# An antibody Fv against a Chroococcales DUF4327 protein

The Fv covered the C-terminal part of a DUF4327 family protein from Chroococcales: the end of a helix, the loop after it, and an acidic tail. Aromatic and aliphatic side chains lay there among many carboxylates.

Target sequence: MTKQVAHPMAKFQRKAASLVESKVIKSSDNIWKLALLYGDEWAYWKQELLDFGFSMNDQVGDIIVVEEWDED

Starting Fv: VH: QVQLVQSGAEVKKPGASVKVSCKASGYDIGELILHWVRQAPGQRLEWMGDISGERGNTGYNQKFKGRVTITRDTSASTAYMELSSLRSEDTAVYYCARVKIFLMTSWGQGTLVTVSS VL: DIVMTQSPLSLPVTPGEPASISCRSRQSLVSSSGNNLLAWYLQKPGQSPQLLIYKASNRYSGVPDRFSGSGSGTDFTLKISRVEAEDVGVYYCFQYLSTPRTFGGGTKLEIK

Modelled complex:
């Protein structure tokens, strides 16, 4: 059994994938559109995305294809 | 897809400085993590340093300590790498690259800097 | 600095045949999380480098599945199962475990 201490971004990523699957957003939408869905929590997730090198003008799909967040 | 456009080729004399620019079209440069890498003719790629974060935190390869300065101007959507006290061995193509998930995934076209007397 | 050594320096290959490129690091590239922080880049003639493999074995988006990476610790291999003409260029391994990040010396893949 693999260790299940997942990076917080993995949970965020799974929610983004779910939103695309349910057609609430498109994978081609810019990342900043997620702000409309997260309210007060967005400031935290935006900073996490910036720390991984994402920009608000990247596509949501770019988050979804990340295979692993934990490097350290 | 971020597009990184670098300034044109430069010819410098030993002892001079060069400042290479890297402009991000359609992106806020303050949101990007950028690394600088150079390649002397026929030589391997060599990591020089980076700039990232809200405050523009930098890290440098100690080989270039004291000679390299990496900055950015968010209003101009442009990052800069300045190398001072140039020597002939600094002749190289200089690249900026955007980093996602710890890796350089988009590269500028490169800027040839030639240092000759 | 973590010294990265590649072999061979030059690799002439007949199209359609496999190729194998070795990279060795002087120090382990295993992070505290157990990941091998080794990447492979290809620099085609006249172009900027492009990412092929990260974490020793993960193909980057858009990279053909004929490229595969393997290895751990200090020994790493890039394999191309069937070399195509567009695969020509210099292959670099790259460690991103510690600062300064360092590249291998390169392996020039050529069509013979």
């Amino acid at each position: 059994m693999t260790k299940q201490v997942a990076h917080p971004m993995a949970k965020f990523q799974r929610k983004a994938a779910s939103l695309v699957e349910s057609k609430v957003i498109k994978s081609s939408d810019n990342i900043w559109k997620l702000a409309l869905l997260y309210g007060d929590e967005w400031a935290y997730w935006k900073q996490e995305l910036l720390d991984f090198g994402f920009s608000m003008n990247d596509q949501v799909g770019d988050i979804i294809v990340v295979e692993e967040w934990d490097e350290d | 897809q971020v597009q990184l456009v670098q300034s044109g080729a430069e010819v410098k004399k030993p002892g001079a400085s060069v400042k290479v620019s890297c402009k991000a079209s359609g992106y806020d440069i303050g949101e990007l993590i950028l690394h600088w890498v150079r390649q002397a003719p026929g030589q391997r790629l060599e990591w020089m340093g980076d700039i990232s974060g809200e405050r523009g935190n930098t890290g440098y390869n100690q080989k270039f300590k004291g000679r390299v300065t990496i900055t950015r101007d968010t209003s101009a959507s442009t990052a800069y790498m300045e190398l001072s006290s140039l020597r002939s061995e600094d002749t190289a193509v200089y690249y900026c690259a955007r980093v996602k998930i710890f890796l350089m995934t988009s590269w500028g076209q490169g800027t040839l800097v030639t240092v000759s007397s | 600095d973590i010294v990265m050594t590649q072999s061979p320096l030059s690799l002439p290959v007949t199209p359609g045949e496999p190729a194998s490129i070795s990279c060795r690091s002087r120090q382990s590239l295993v992070s505290s999380s157990g990941n091998n922080l080794l990447a492979w880049y290809l620099q085609k003639p006249g172009q900027s480098p492009q990412l092929l493999i990260y974490k020793a074995s993960n193909r980057y988006s858009g990279v053909p599945d004929r490229f595969s990476g393997s290895g751990s610790g200090t020994d790493f291999t890039l394999k191309i199962s069937r070399v195509e003409a567009e695969d020509v260029g210099v292959y670099y391994c790259f460690q991103y475990l510690s600062t300064p990040r360092t590249f291998g010396g390169g392996t020039k893949l050529e069509i013979k």

Nothing was measured at the bench, and all structures and outcomes here were computed. The prefixes H: and L: mark the heavy and light chains, unprefixed residues belong to the target, and numbering is sequential along each chain.

## CDR-H3 and the light-chain loops

The first mutant, H:K100I/L:S32N/L:N58E, ranked far below the starting design. H:Lys100 had rested on Phe54 and formed a salt bridge with Asp62, while L:Ser32 had hydrogen-bonded to the Asp72 backbone and L:Asn58 to Glu67. The mutant could not be placed reliably. A more negative binder may have suited this acidic surface poorly, but no single substitution could be blamed.

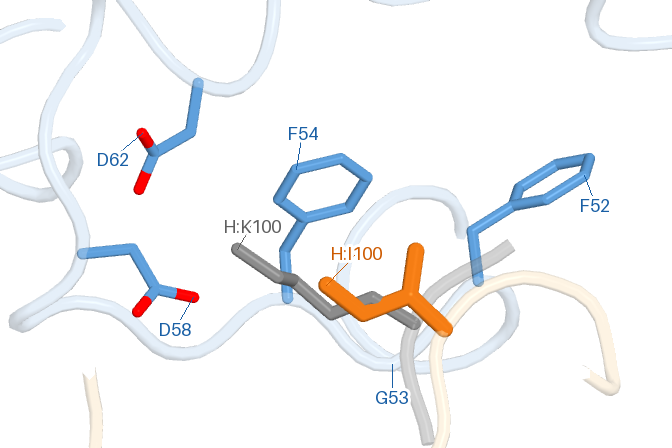
H:K100I laid onto the earlier pose, with the old side chain gray, the new one orange, and target residues including Phe54 and Asp62 blue. The close-ups each come from a single predicted structure, whose polar contacts are dashed; the text follows the consensus of the predictions, so the two can differ.

With H:I101G, predicted binding was weaker. The isoleucine had nestled against Phe52, Phe54, Val66 and Trp69. Glycine kept the main-chain hydrogen bond to Phe52 but gave up that hydrophobic packing, a loss that a new bond from L:Asn35 to Glu68 apparently did not repay.

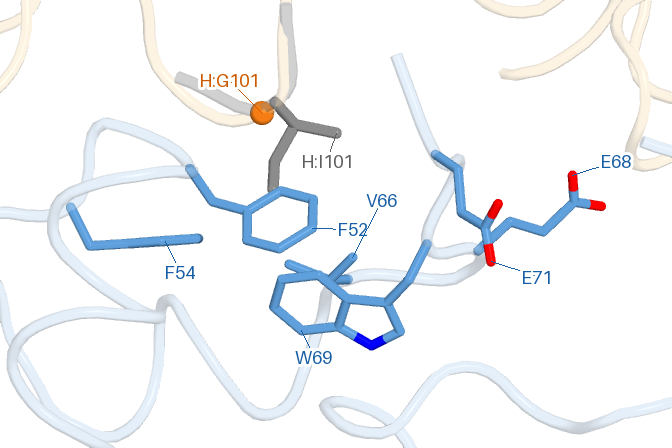
H:I101G beside Phe52, Phe54, Val66 and Trp69.

L:S33F/L:L37R/L:K55V came out far behind in the prediction. The original residues had held the tail, with L:Ser33 hydrogen-bonded to Asp70, L:Leu37 against Glu71 and L:Lys55 paired with Glu68. The Fv now docked differently: L:Phe33 lay among Phe12, Lys15, Tyr38 and Trp45, L:Arg37 paired with Glu41, and L:Val55 met Pro8. Disrupting the polar contacts with the tail probably encouraged the move.

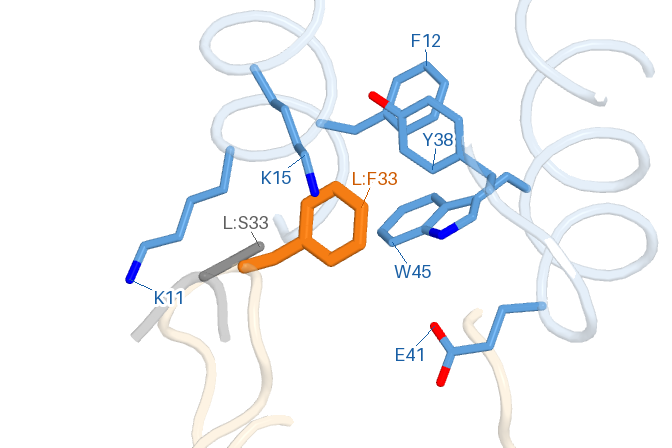
L:S33F near Phe12, Lys15, Tyr38 and Trp45, with the old binder laid onto the new pose.

## The loop around Asp58

H:G26A/H:R98S/L:Y96T ranked far worse than the start and yielded no trustworthy complex. H:Arg98 had formed a salt bridge with Asp58 and a hydrogen bond to the Gly53 backbone. The H:Gly26 backbone had bonded to Asn57, and L:Tyr96 had only grazed Glu71. Losing the arginine seemed the likeliest cause, though that substitution was never tried alone.

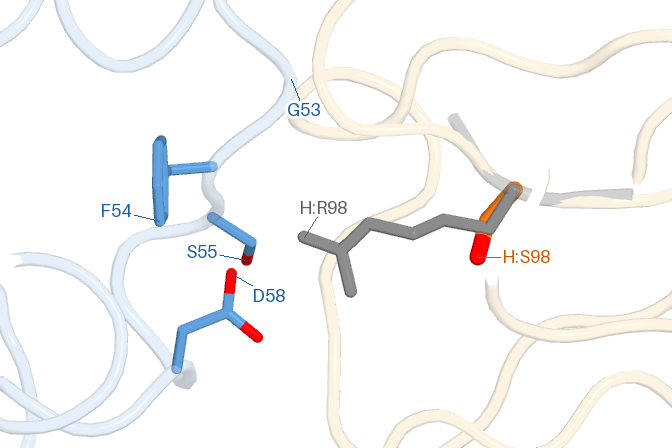
H:R98S laid onto the earlier pose, near Gly53 and Asp58.

H:Y27M made predicted binding much weaker, and its placement was uncertain. The CDR-H1 tyrosine had lain along Ser55 and Asn57 and hydrogen-bonded to Asp58. Methionine offered neither a flat ring nor a hydroxyl, and either loss could have mattered.

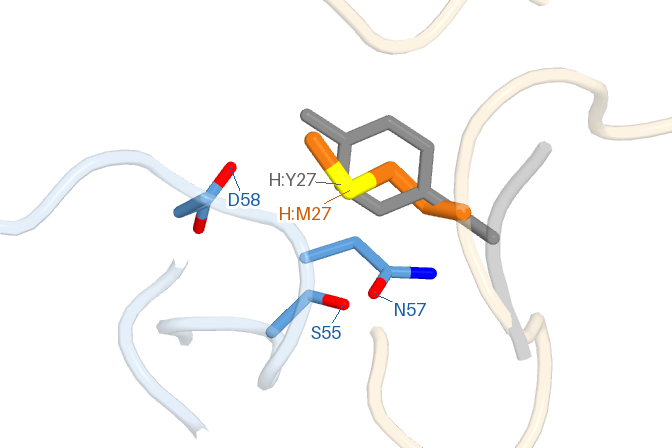
H:Y27M with Ser55, Asn57 and Asp58.

## Phe52 and the acidic tail

H:I101Y/H:F102H/L:Y96R came out ahead in the prediction and became the running best. H:Tyr101 kept the main-chain bond to Phe52, although in this model it packed only against Val66. H:His102 preserved the phenylalanine's contacts with Phe52 and Glu71, reached Asp72 and hydrogen-bonded to the Asp70 backbone.

In CDR-L3, L:Arg96 bonded to the Asp72 backbone, where the tyrosine had merely brushed Glu71. L:Ser31 and L:Asn35 also engaged Asp72, while L:Lys55 lost its packing against Glu68. Extra hydrogen-bond donors and positive charge plausibly suited the tail, but the credit belonged to the substitutions as a group.

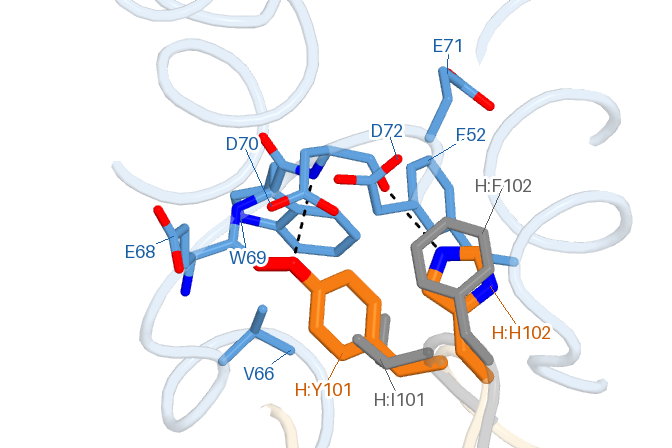
H:I101Y/H:F102H with Phe52, Val66 and the tail from Glu68 to Asp72.

## The heavy chain around the helix end

H:I33N fell far below the new running best in the ranking, with no dependable binding mode. The isoleucine had covered Gly53, where the lack of a side chain leaves the target backbone open to close approach. A polar amide was presumably a poor replacement for that nonpolar cover.

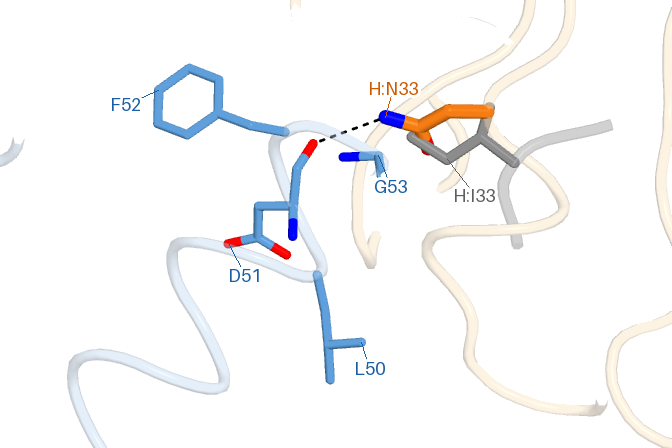
H:I33N beside Leu50, Asp51, Phe52 and Gly53.

For H:E31W, predicted binding was much weaker. The glutamate had fitted against Leu50, Ser55 and Met56, hydrogen-bonding to Ser55 and the Met56 backbone. No convincing complex emerged with tryptophan, which could not accept those bonds and may also have been too bulky.

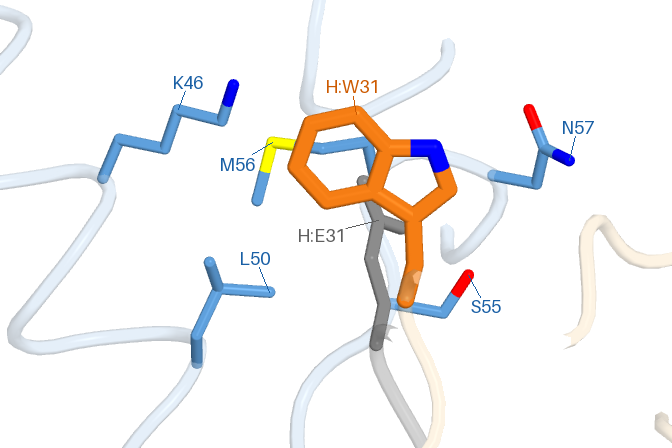
H:E31W near Leu50, Ser55 and Met56.

H:V99E ranked higher and was carried forward. Both valine and glutamate at this CDR-H3 position made only glancing contact with Gly53, so the contacts did not explain the gain.

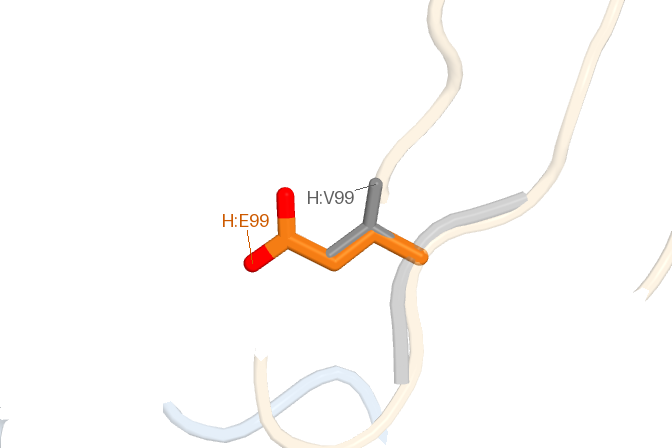
H:V99E, with no target residue close enough to be drawn.

Predicted binding was stronger with H:Y101L, which became the running best. In the model of the preceding design, the tyrosine had contacted Phe52, Phe54, Val66 and Trp69 and hydrogen-bonded to the backbone of Glu68, Trp69 and Asp70. Leucine dropped those tail bonds but retained the packing and the main-chain bond to Phe52, suggesting that hydrophobic fit mattered more here. Elsewhere, H:Lys100 reached Gly53 and L:Lys55 gained a salt bridge with Glu68, while H:Gly26 released Asn57.

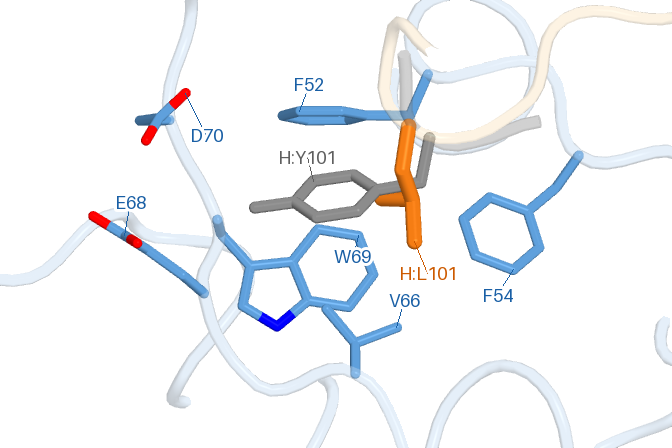
H:Y101L among Phe52, Phe54, Val66 and Trp69.

H:I33D came out far behind in the prediction. Aspartate scarcely reached Leu50 or Gly53, and H:His102 came away from Phe52, although H:Tyr27 gained packing against Asp58. Together with the asparagine result, this suggested a need for nonpolar bulk over Gly53.

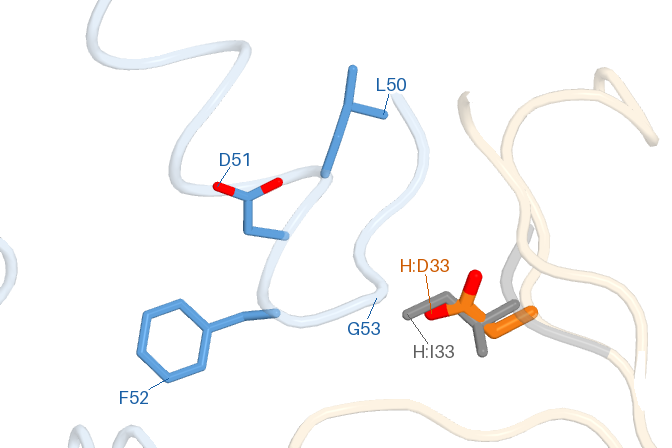
H:I33D with the stretch from Leu50 to Gly53.

H:E31I ranked much lower than the running best. Isoleucine still touched Leu50 and Ser55 but lost Met56 and the glutamate's hydrogen bonds, and some packing on the tail went too. Since tryptophan had also fared badly, the carboxylate's bonds probably counted for more than filling the space.

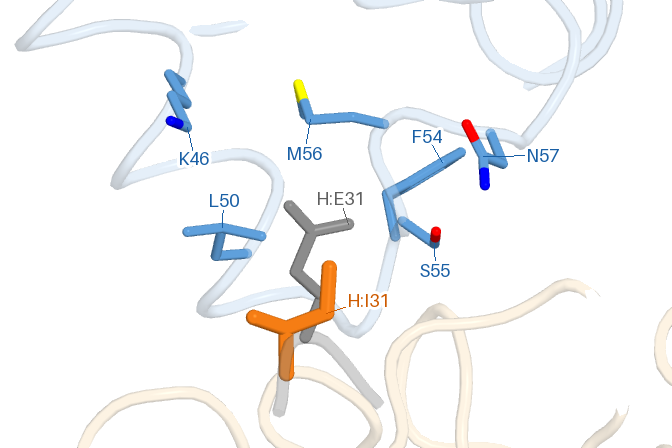
H:E31I beside Leu50, Ser55 and Met56.

## Asp72 and the flank of CDR-H3

L:L37V left the ranking essentially unchanged and was not kept. The shorter CDR-L1 side chain still lay against Asp72, as leucine had, and L:Lys55 now touched that residue too. Either aliphatic residue seemed adequate.

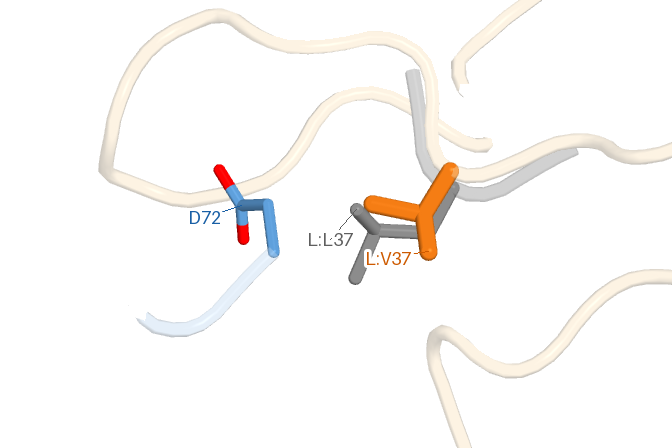
L:L37V next to Asp72.

H:K100V ranked about level with the running best, so lysine stayed. Valine maintained the packing against Gly53 and Phe54 without the salt bridge to Asp62. That bridge therefore looked dispensable in this background, making its loss alone a doubtful explanation for the first mutant's result.

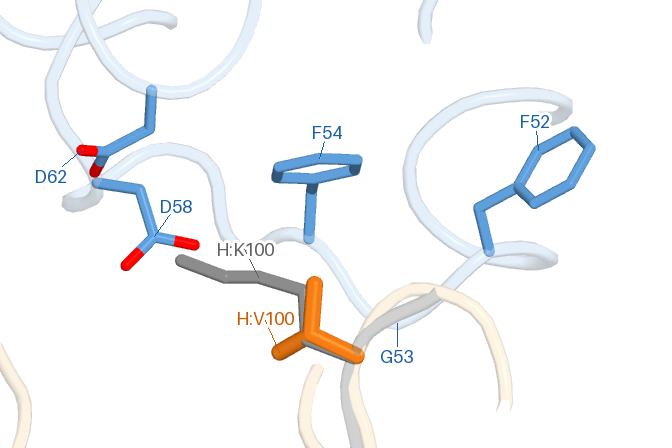
H:K100V with Gly53, Phe54 and Asp62.

The reversion H:E99V made little difference to predicted binding, and glutamate was retained. Valine only skimmed Phe52 and Gly53, much as glutamate had skimmed Gly53. The earlier gain from glutamate may have depended on the neighboring H:Tyr101, or reflected variation between predictions.

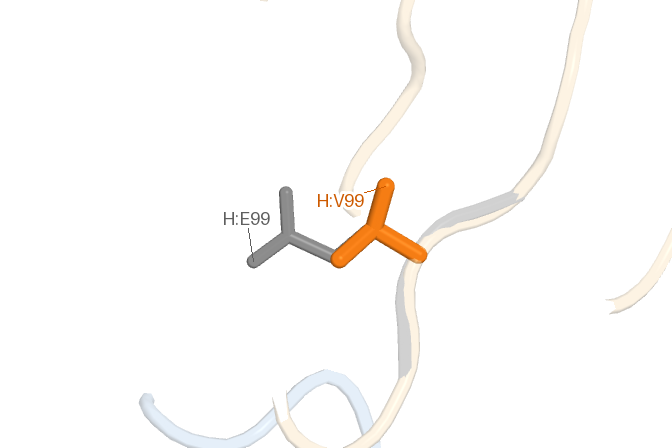
H:E99V, with no target residue near enough to show.

## The whole interface

The best design overall carried H:V99E/H:I101L/H:F102H/L:Y96R. It ranked far better than the start, and its interface was predicted with confidence.

Final Fv: VH: QVQLVQSGAEVKKPGASVKVSCKASGYDIGELILHWVRQAPGQRLEWMGDISGERGNTGYNQKFKGRVTITRDTSASTAYMELSSLRSEDTAVYYCAREKLHLMTSWGQGTLVTVSS VL: DIVMTQSPLSLPVTPGEPASISCRSRQSLVSSSGNNLLAWYLQKPGQSPQLLIYKASNRYSGVPDRFSGSGSGTDFTLKISRVEAEDVGVYYCFQRLSTPRTFGGGTKLEIK

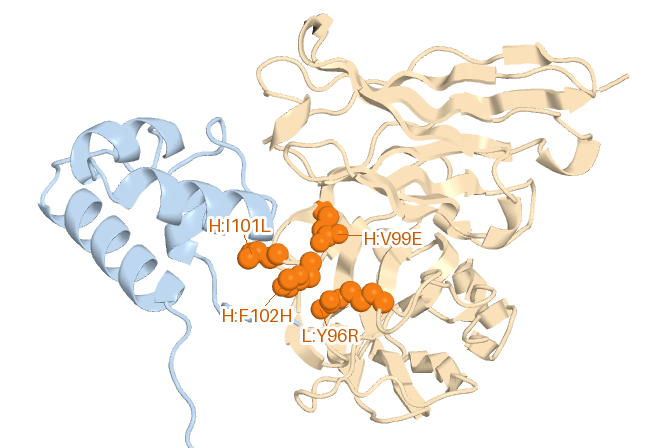
The final complex, with the target pale blue, the binder pale orange, and side chains that differ from the start as orange spheres.

The predictions favored a hydrophobic center with well-placed polar groups on either side. At the center, they preferred H:Leu101 against Phe52, Phe54, Val66 and Trp69, with H:Ile33 covering Gly53. Along the loop from Ser55 to Asp58, they favored the ring and hydroxyl of H:Tyr27, the carboxylate of H:Glu31 and probably the charge of H:Arg98. At the acidic tail, they favored donors and cations such as H:His102, L:Arg96 and L:Lys55, though that evidence came only from combined substitutions.

Valine was tolerated in place of H:Glu99, H:Lys100 or L:Leu37. The changes to avoid, as modelled, were removing the side chain at H:101, putting a small polar residue at H:33, trading the hydrogen-bonding groups at H:27 or H:31 for hydrophobic ones, and stripping several polar contacts from the tail at once.